Designing a helical minibinder against ribonuclease H

The chemical problem at this site is to cover a broad patch of aromatic and aliphatic side chains that is edged with charges, mostly lysines. Most of the surface is helical, but one side runs onto a strand and loop with exposed backbone groups, so a binder meets both oily surface and polar atoms that need partners. The target is ribonuclease H from Candidatus Woesebacteria, and the binder is a 78-residue helical miniprotein.

Target sequence: MPHYSVLEVFTDGGSRGNPGPGASSFIAYKDNSKLYEHSYFLKNTTNNIAEYFALLMAVYWLTKNVDLKNISKCTFHLDSELVVKQMTGEYKIKNQKLKEIAIEIKKLLPLFGDNYNFVHINREKNVEADLLVNKEIDENI

Starting binder: MASVYKKMSKKQKEILRDSFESLFYLLDELLEDELGYTDEEVREFIEKHFPGMDEILRELGNGDFSFKEYRRRRRRRR

The two are predicted to dock like this:
């Protein structure tokens, strides 16, 4: 019998220059155990694109690889207040490319039902995701 | 991790199909036009980070998803 689990997802993205080489990362925990972590290099990006890409990749991966019917809550933790407030609708997205990425994220969210939320966290609480971003950039430049 | 796609309802599969189709077009345009990737780099990126997307879209898209057709249309754009 399935039981309900809780997902905690940490995302981060950044670039060396704006634009410049960068990376996106996410780390997913299921019931306090690391389920998956992922990062990839972006040869030329902005910080905000990399942040949104990290969230897109996390949402995509979860919709493909996790049986979301068994998830009671999925919390996405970001240290970008801008991205959190744009995803919740508190801030308008003016940049067309960021808006397009946000739209794609929002198209996948119905697969979570109402069992997700976005939370802004301090940078000190996002250290693992930040380290993955920096490692990915360093390994590819 | 087991594939959950085969266990989804008809409605969930429809959402997934529509979302993955538009996601693929966004990724292609974003990587090439905004981020400066070559055509080969886009394919490598998609293969590495979206494994099996072509198979899923082909199976789900009883209609007209065709990467070859999409790319042909983009090449004719002025």
């Amino acid at each position: 019998m399935p039981h309900y689990s809780v997902l905690e997802v940490f995302t981060d993205g950044g670039s060396r220059g704006n634009p410049g080489p960068g990376a996106s990362s996410f780390i997913a925990y299921k019931d306090n155990s690391k389920l998956y972590e992922h990062s990839y290099f972006l040869k030329n990006t902005t910080n905000n694109i990399a942040e949104y890409f990290a969230l897109l990749m996390a949402v995509y991966w979860l919709t493909k690889n996790v049986d979301l019917k068994n998830i009671s809550k999925c919390t996405f933790h970001l240290d970008s207040e801008l991205v959190v407030k744009q995803m919740t609708g508190e801030y308008k997205i003016k940049n067309q490319k960021l808006k397009e990425i946000a739209i794609e994220i929002k198209k996948l969210l119905p697969l979570f039902g109402d069992n997700y939320n976005f939370v802004h966290i301090n940078r000190e609480k996002n250290v693992e995701a930040d380290l993955l971003v920096n490692k990915e950039i360093d390994e590819n430049i | 991790m087991a594939s959950v796609y085969k266990k989804m309802s008809k409605k969930q599969k429809e959402i997934l199909r529509d979302s993955f189709e538009s996601l693929f077009y966004l990724l292609d345009e974003l990587l090439e036009d905004e981020l400066g990737y070559t055509d080969e780099e886009v394919r490598e990126f998609i293969e590495k980070h979206f494994p099996g997307m072509d198979e899923i879209l082909r199976e789900l898209g009883n209609g007209d998803f065709s990467f070859k057709e999409y790319r042909r249309r983009r090449r004719r754009r002025r």

At the start, the binder's first helix lies along the target's K97 to L111 stretch, its second helix meets target residues H38 to K43 and F53, and the following loop and third helix cover target M57, Y60 and K64. The structures and binding effects described here, however plausible, are all predictions and not measurements. Each mutant is made from the running best and compared with it.

The first mutant combines E34I, E41H, F45L and I56A, and ranks far worse. No reliable bound structure emerges, so we can only reason from what is removed. Binder E34 lies against target K97, E41 forms a salt bridge with target K43, F45 covers target L42 and F53, and I56 touches target K64. Losing both acids beside lysines while shrinking both hydrophobic residues could well be too much.

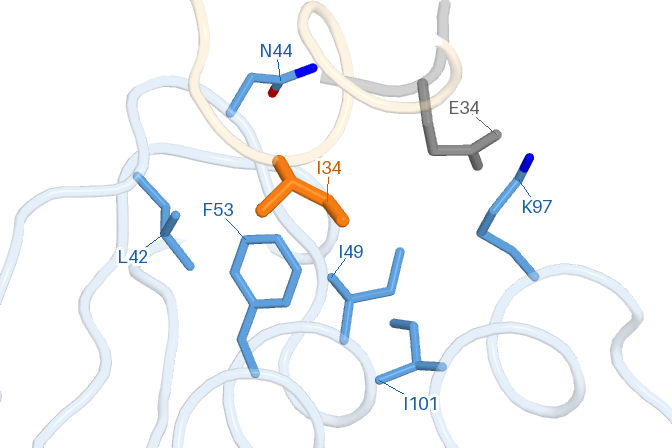
E34I laid onto the earlier design's pose near target K97, with the old side chain gray, the new one orange and target residues blue. In every panel, a dashed line is a polar contact in that particular model; some don't hold up in repeat predictions, and the text doesn't count them.

With S19D, L35V and F50M, predicted binding is about the same, and the starting design stays. At the end of the first helix, V35 trades leucine's contacts with target N44 and T45 for L42, K43 and a backbone hydrogen bond to N44. M50 covers target M57 and Y60 as the phenylalanine does. D19 still touches target K107 but loses serine's hydrogen bond, and the binder's contacts with target L111 slip away. Gains and losses may cancel.

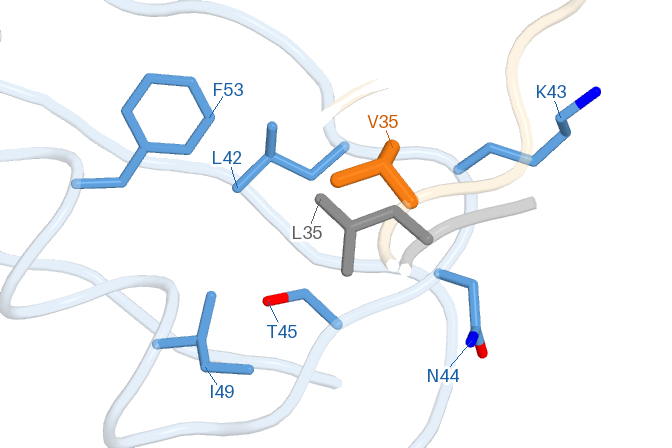
L35V beside target L42, K43, N44 and T45.

K7N, S19A, E34D and Y70L together also leave the ranking essentially unchanged and are not kept. A19 rests against target K107 and L108 without the serine hydroxyl, which suggests its hydrogen bond is dispensable. D34 makes a salt bridge to target K97. Binder N7 only grazes target K69, and position 70 is off the interface.

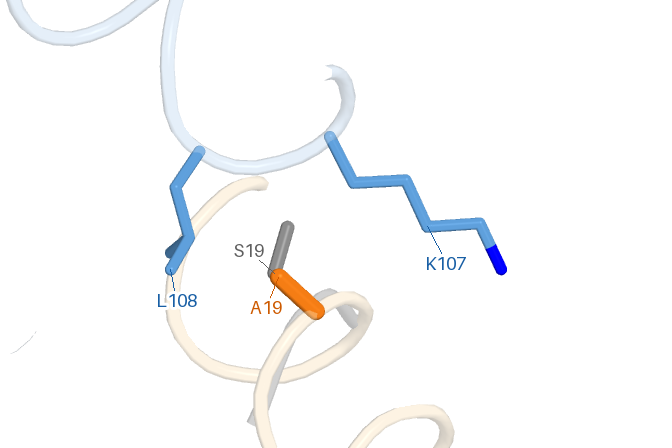
S19A with target K107 and L108.

The mutant carrying A2M, L35E and E41L is predicted to bind far worse. Its placement on the target is uncertain. Binder position 2 has no lasting contact to lose, so suspicion falls on the others: L35E puts a charge where leucine nestles against target N44 and T45, and E41L removes the partner of target K43.

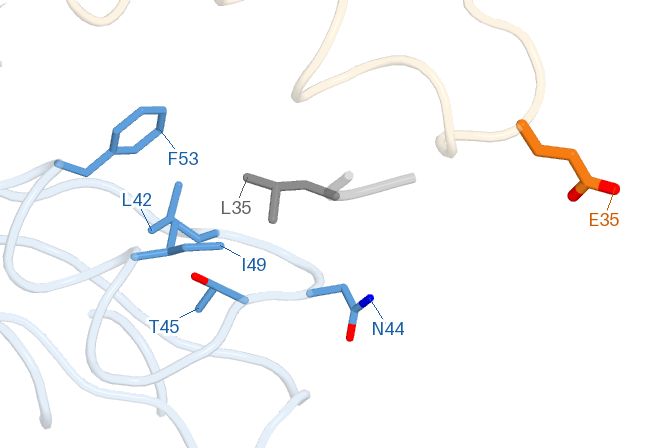
L35E laid onto the earlier design's pose, near target L42, N44, T45 and F53.

S19K, L26K, E34R and F50Y are together predicted to destabilize the complex severely. There is no dependable model to inspect, but K19 would face target K107 and R34 would face target K97, making repulsion a reasonable guess. K26 also puts a charge where leucine covers target I101, and Y50 adds a hydroxyl near target M57 and Y60.

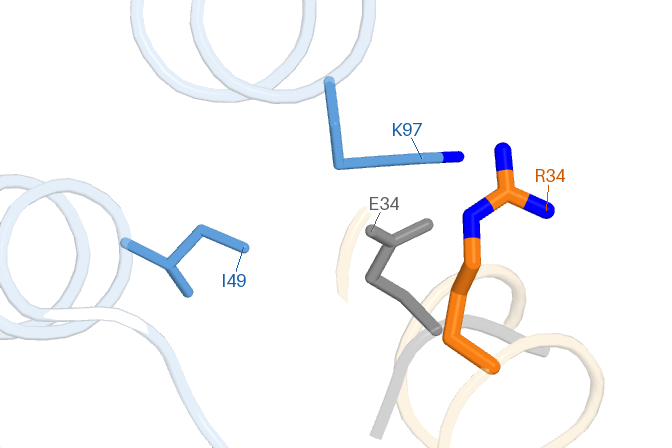
E34R laid onto the earlier design's pose, with target I49 and K97.

For F20V, S22N, L35N and F45Y, predicted binding is much weaker. V20 no longer reaches target Y60 and L108, and N22 only brushes target E104 and K107, to which serine hydrogen-bonds. N35 does gain hydrogen bonds to the target backbone at K43 and N44, as does Y45 at F41. These apparently cannot make up for the losses, perhaps because a new hydrogen bond largely replaces one made to water.

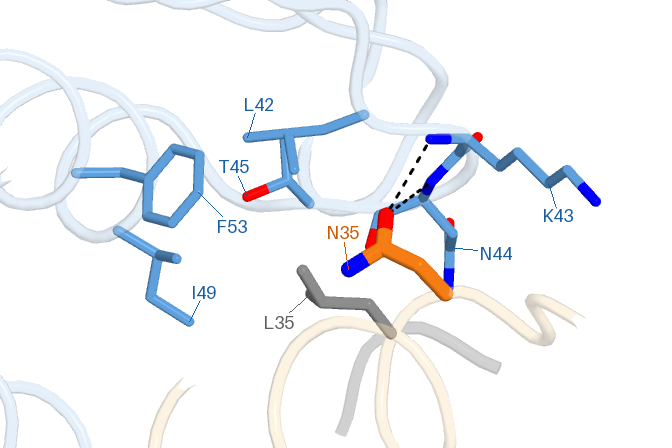
L35N alongside target L42, K43, N44 and T45.

The combination of K7N, F20L, L26F and H49Q ranks better and becomes the running best. In the first helix, F26 presents a broader surface to the same target residues as leucine, E100, I101 and E104, while L20 keeps target Y60 but lets go of L108. In the second, Q49 preserves the hydrogen bond to target H38 and the contact with Y40, and adds M57. N7 makes no persistent contact. Better coverage at 26 and 49 is a plausible explanation, though neither mutation is tested alone.

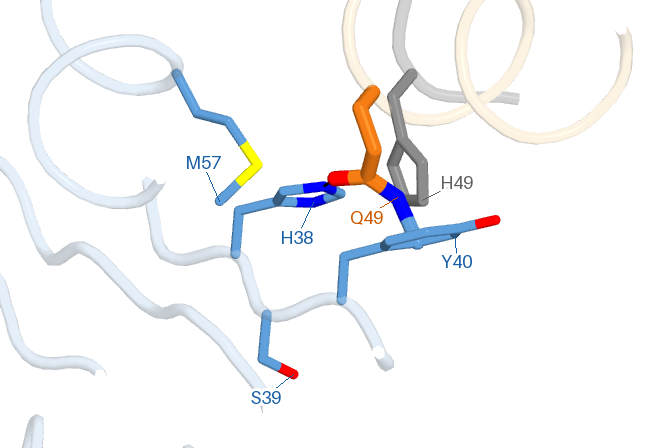
H49Q among target H38, S39, Y40 and M57.

On this new background, A2L, I15M, E41R and M53R are predicted to weaken binding greatly. M15 touches target P110 and L111 just as isoleucine does, and L2 skims target K64 and N65. The arginines seem the likelier trouble. R41 replaces the acid paired with target K43 by a like charge and leaves the interface, while R53 loses the backbone hydrogen bond to target Y60.

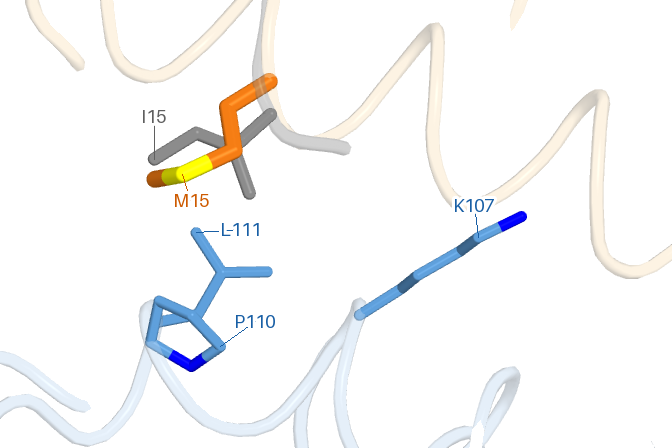
I15M next to target K107, P110 and L111.

A mutant with S22D, F26R, F45D and M53G ranks far worse. R26 forms salt bridges with target E100 and E104, but abandons I101 and approaches the positive K107. D22 pairs with target K107 while sitting close to the negative E104. Where the target's charges are this mixed, each attraction seems to bring a repulsion. Meanwhile D45 hydrogen-bonds to target Y40 but uncovers L42 and F53, and G53 keeps its backbone bond to target Y60.

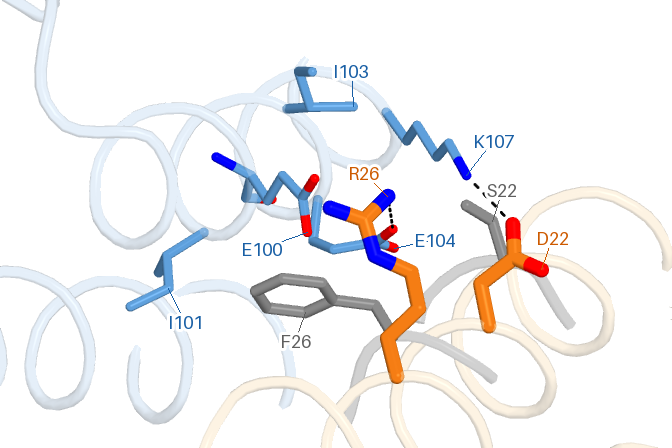
F26R and S22D facing target E100, I101, E104 and K107.

Predicted binding is also much weaker with V4I, F26R, E41M and M53Q. Binder R26 again gains its salt bridges at the expense of target I101. M41 lies against target K43 but cannot pair with its charge, and Q53 has only a glancing contact with target Y60. I4, near the binder's N-terminus, meets the same target residues as valine and looks the least disruptive.

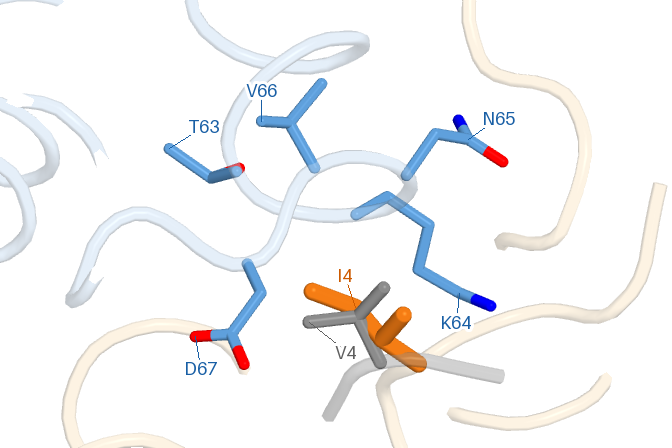
V4I against target residues T63 through D67.

V4I, I15V, L20A and G52N give a mutant that is predicted to bind far worse. I4 again preserves its contacts, but V15 falls short of target P110 and A20 loses target Y60, so the first helix probably sits less snugly. N52 gains contact with target K64, although replacing glycine may strain this binder loop; nearby F50 loses its backbone hydrogen bond to target Y60.

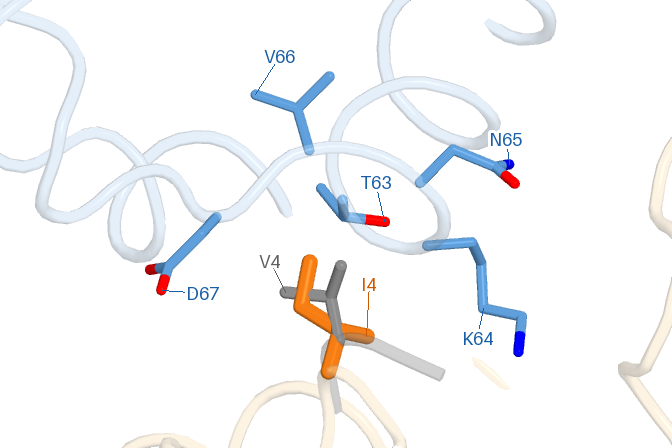
V4I with target K64, N65, V66 and D67.

S19A, L35M and P51D are predicted to strengthen binding, and this mutant becomes the running best. Binder L35 is by now only loosely touching target N44 and F53, whereas the longer methionine settles against L42. D51 keeps the backbone hydrogen bond to target Y60 and adds a salt bridge with K64. A19 stays against target K107 and L108, giving up serine's hydrogen bond. Since S19A also appears in an earlier neutral mutant, the other two are the more likely contributors.

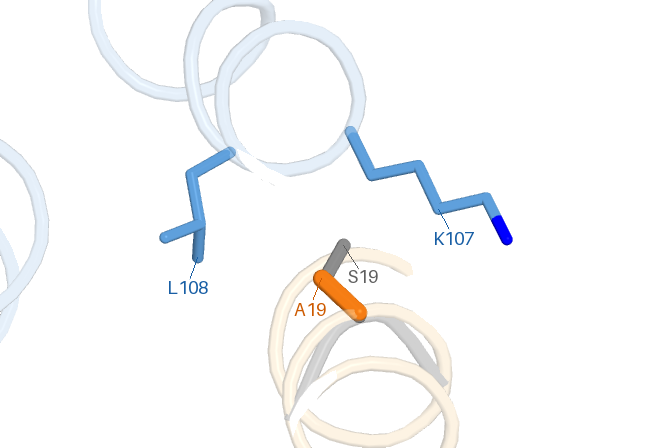
S19A beside target K107 and L108.

With Q12H, A19V, L23M and E34R, the design ranks far worse. The complex cannot be modelled with confidence. R34 would turn the salt bridge with target K97 into a repulsion, and the branched V19 may crowd target K107 and L108. Binder Q12, against target L111, and L23, against target L56 and E104, are interface residues too, so the blame cannot be assigned.

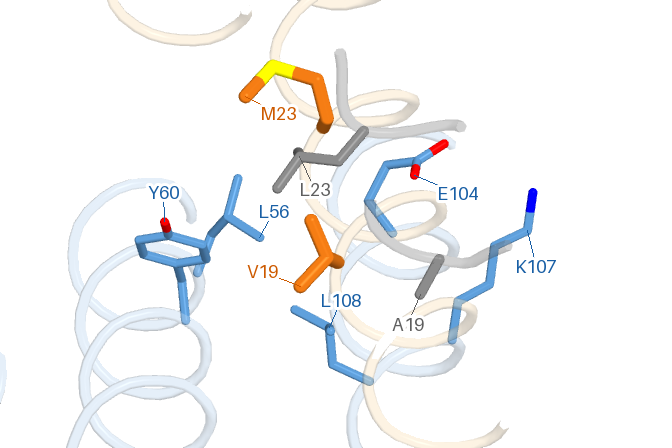
L23M and A19V laid onto the earlier design's pose, near target L56, Y60, E104, K107 and L108.

Together, L16F, E41G, F45I and G52K are predicted to destabilize the complex greatly. Again no trustworthy binding mode appears. G41 removes the salt bridge to target K43 and may loosen the second helix, where I45 also takes an aromatic ring away from target Y40 and L42. K52 would add positive charge near target K64, and F16 extra bulk against target L111.

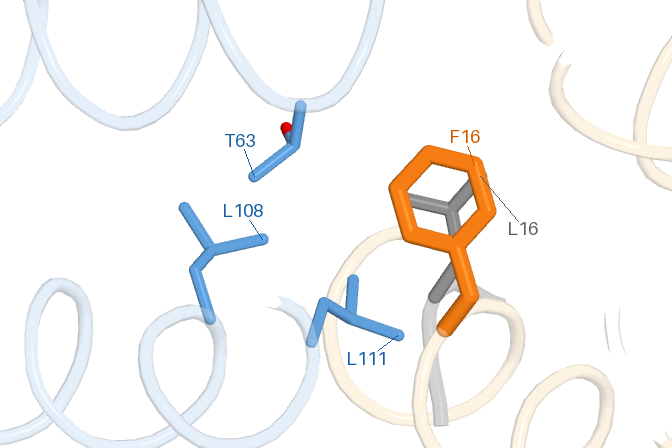
L16F laid near target T63, L108 and L111.

Predicted binding is far weaker for L20I, L30V, E41P and F45R. The binder's position is unresolved, leaving only general chemistry as a guide. Proline at 41 cannot pair with target K43 and may distort the helix, and R45 brings charge to target Y40 and L42. I20 and V30 put beta-branched residues, less favorable in a helix, where leucines reach target Y60, F53 and K97.

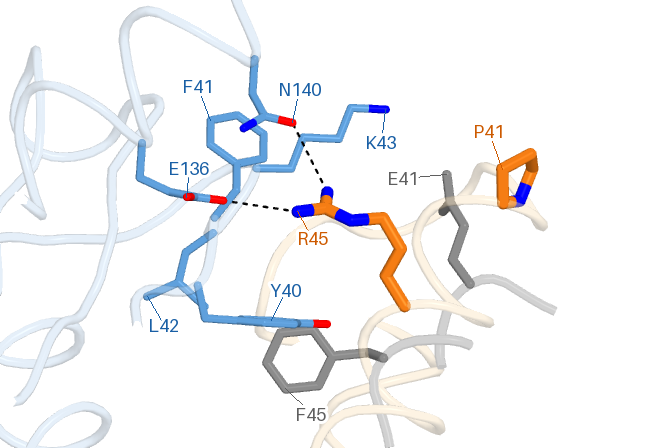
F45R and E41P laid onto the earlier design's pose, beside target Y40, F41, L42 and K43.

The mutant with A2K, E34D and F67I ranks worse. D34 keeps both the contact and the salt bridge with target K97, and binder positions 2 and 67 have no lasting contact with the target before or after. The contacts do not explain this drop.

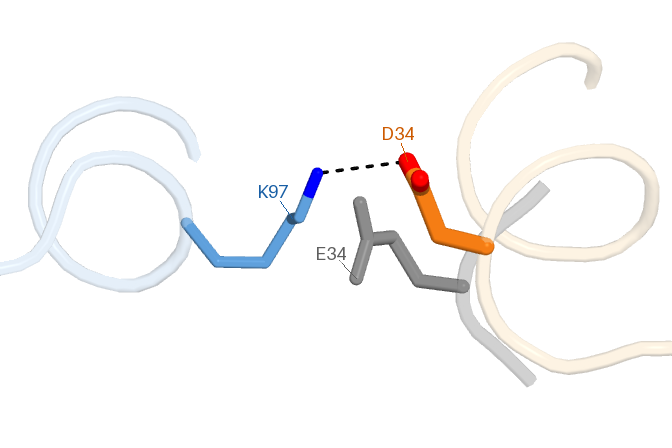
E34D with target K97.

When E34D comes instead with F24L and K68E, predicted binding is about unchanged, and the running best stands. D34 again pairs with target K97, while binder positions 24 and 68 stay off the interface. Either acid seems acceptable at 34, which points to A2K or F67I as the source of the previous drop.

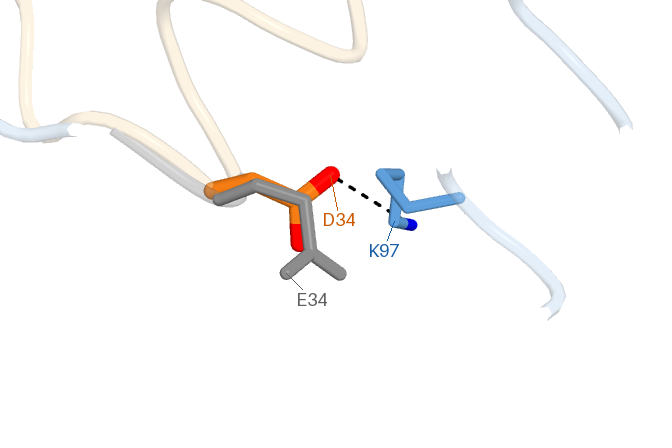
E34D shown next to target K97.

F26L, G52A, L57Y and G61M are predicted to weaken binding sharply. Returning to leucine at 26 keeps target E100, I101 and E104 but loses K97, which the phenylalanine now reaches, and the binder also loses contacts with target K107, P110 and L111. None of A52, Y57 and M61 holds onto the target, but two replace loop glycines, so a disturbed binder fold could matter as much as the missing ring.

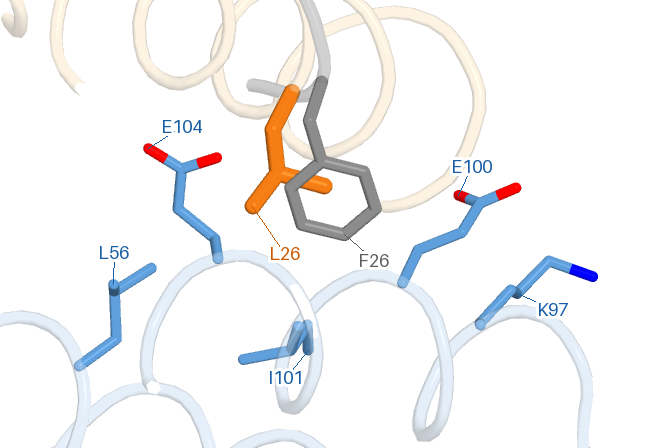
F26L among target L56, K97, E100, I101 and E104.

The best design overall is the one made by S19A, L35M and P51D, which also carries K7N, F20L, L26F and H49Q. It ranks far better than the start, and its interface is predicted with confidence.

Final binder: MASVYKNMSKKQKEILRDALESLFYFLDELLEDEMGYTDEEVREFIEKQFDGMDEILRELGNGDFSFKEYRRRRRRRR

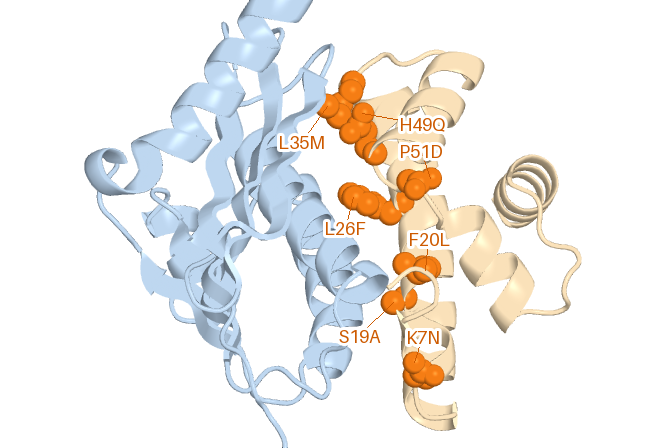
The final complex, with the target pale blue, the binder pale orange and side chains that differ from the start as orange spheres.

What the predictions favor against this target is a continuous hydrophobic face with acids at its rim, bearing in mind that every mutation is judged in company. On the binder's first helix, that means I15 and L16 at target L111, leucine or phenylalanine at 20 against target Y60, L23 against target L56, phenylalanine at 26 over target I101, and L27 and L30 on target F53. Alanine suits position 19, and serine at 22 can hydrogen-bond to both target E104 and K107 without carrying a charge. Farther along, the favored binder residues are methionine at 35 and phenylalanine at 45 against target L42, glutamine at 49 for target H38, and F50 and M53 around target Y60.

At the rim, the predictions favor an acid at binder position 34 for target K97, glutamate at 41 for target K43 and aspartate at 51 for target K64. Every mutant that changes binder E41, F45 or G52 ranks far worse. The things to avoid are positive charges facing the target's lysines, short or branched replacements at 20, and trading hydrophobic coverage at 26 or 45 for salt bridges or hydrogen bonds.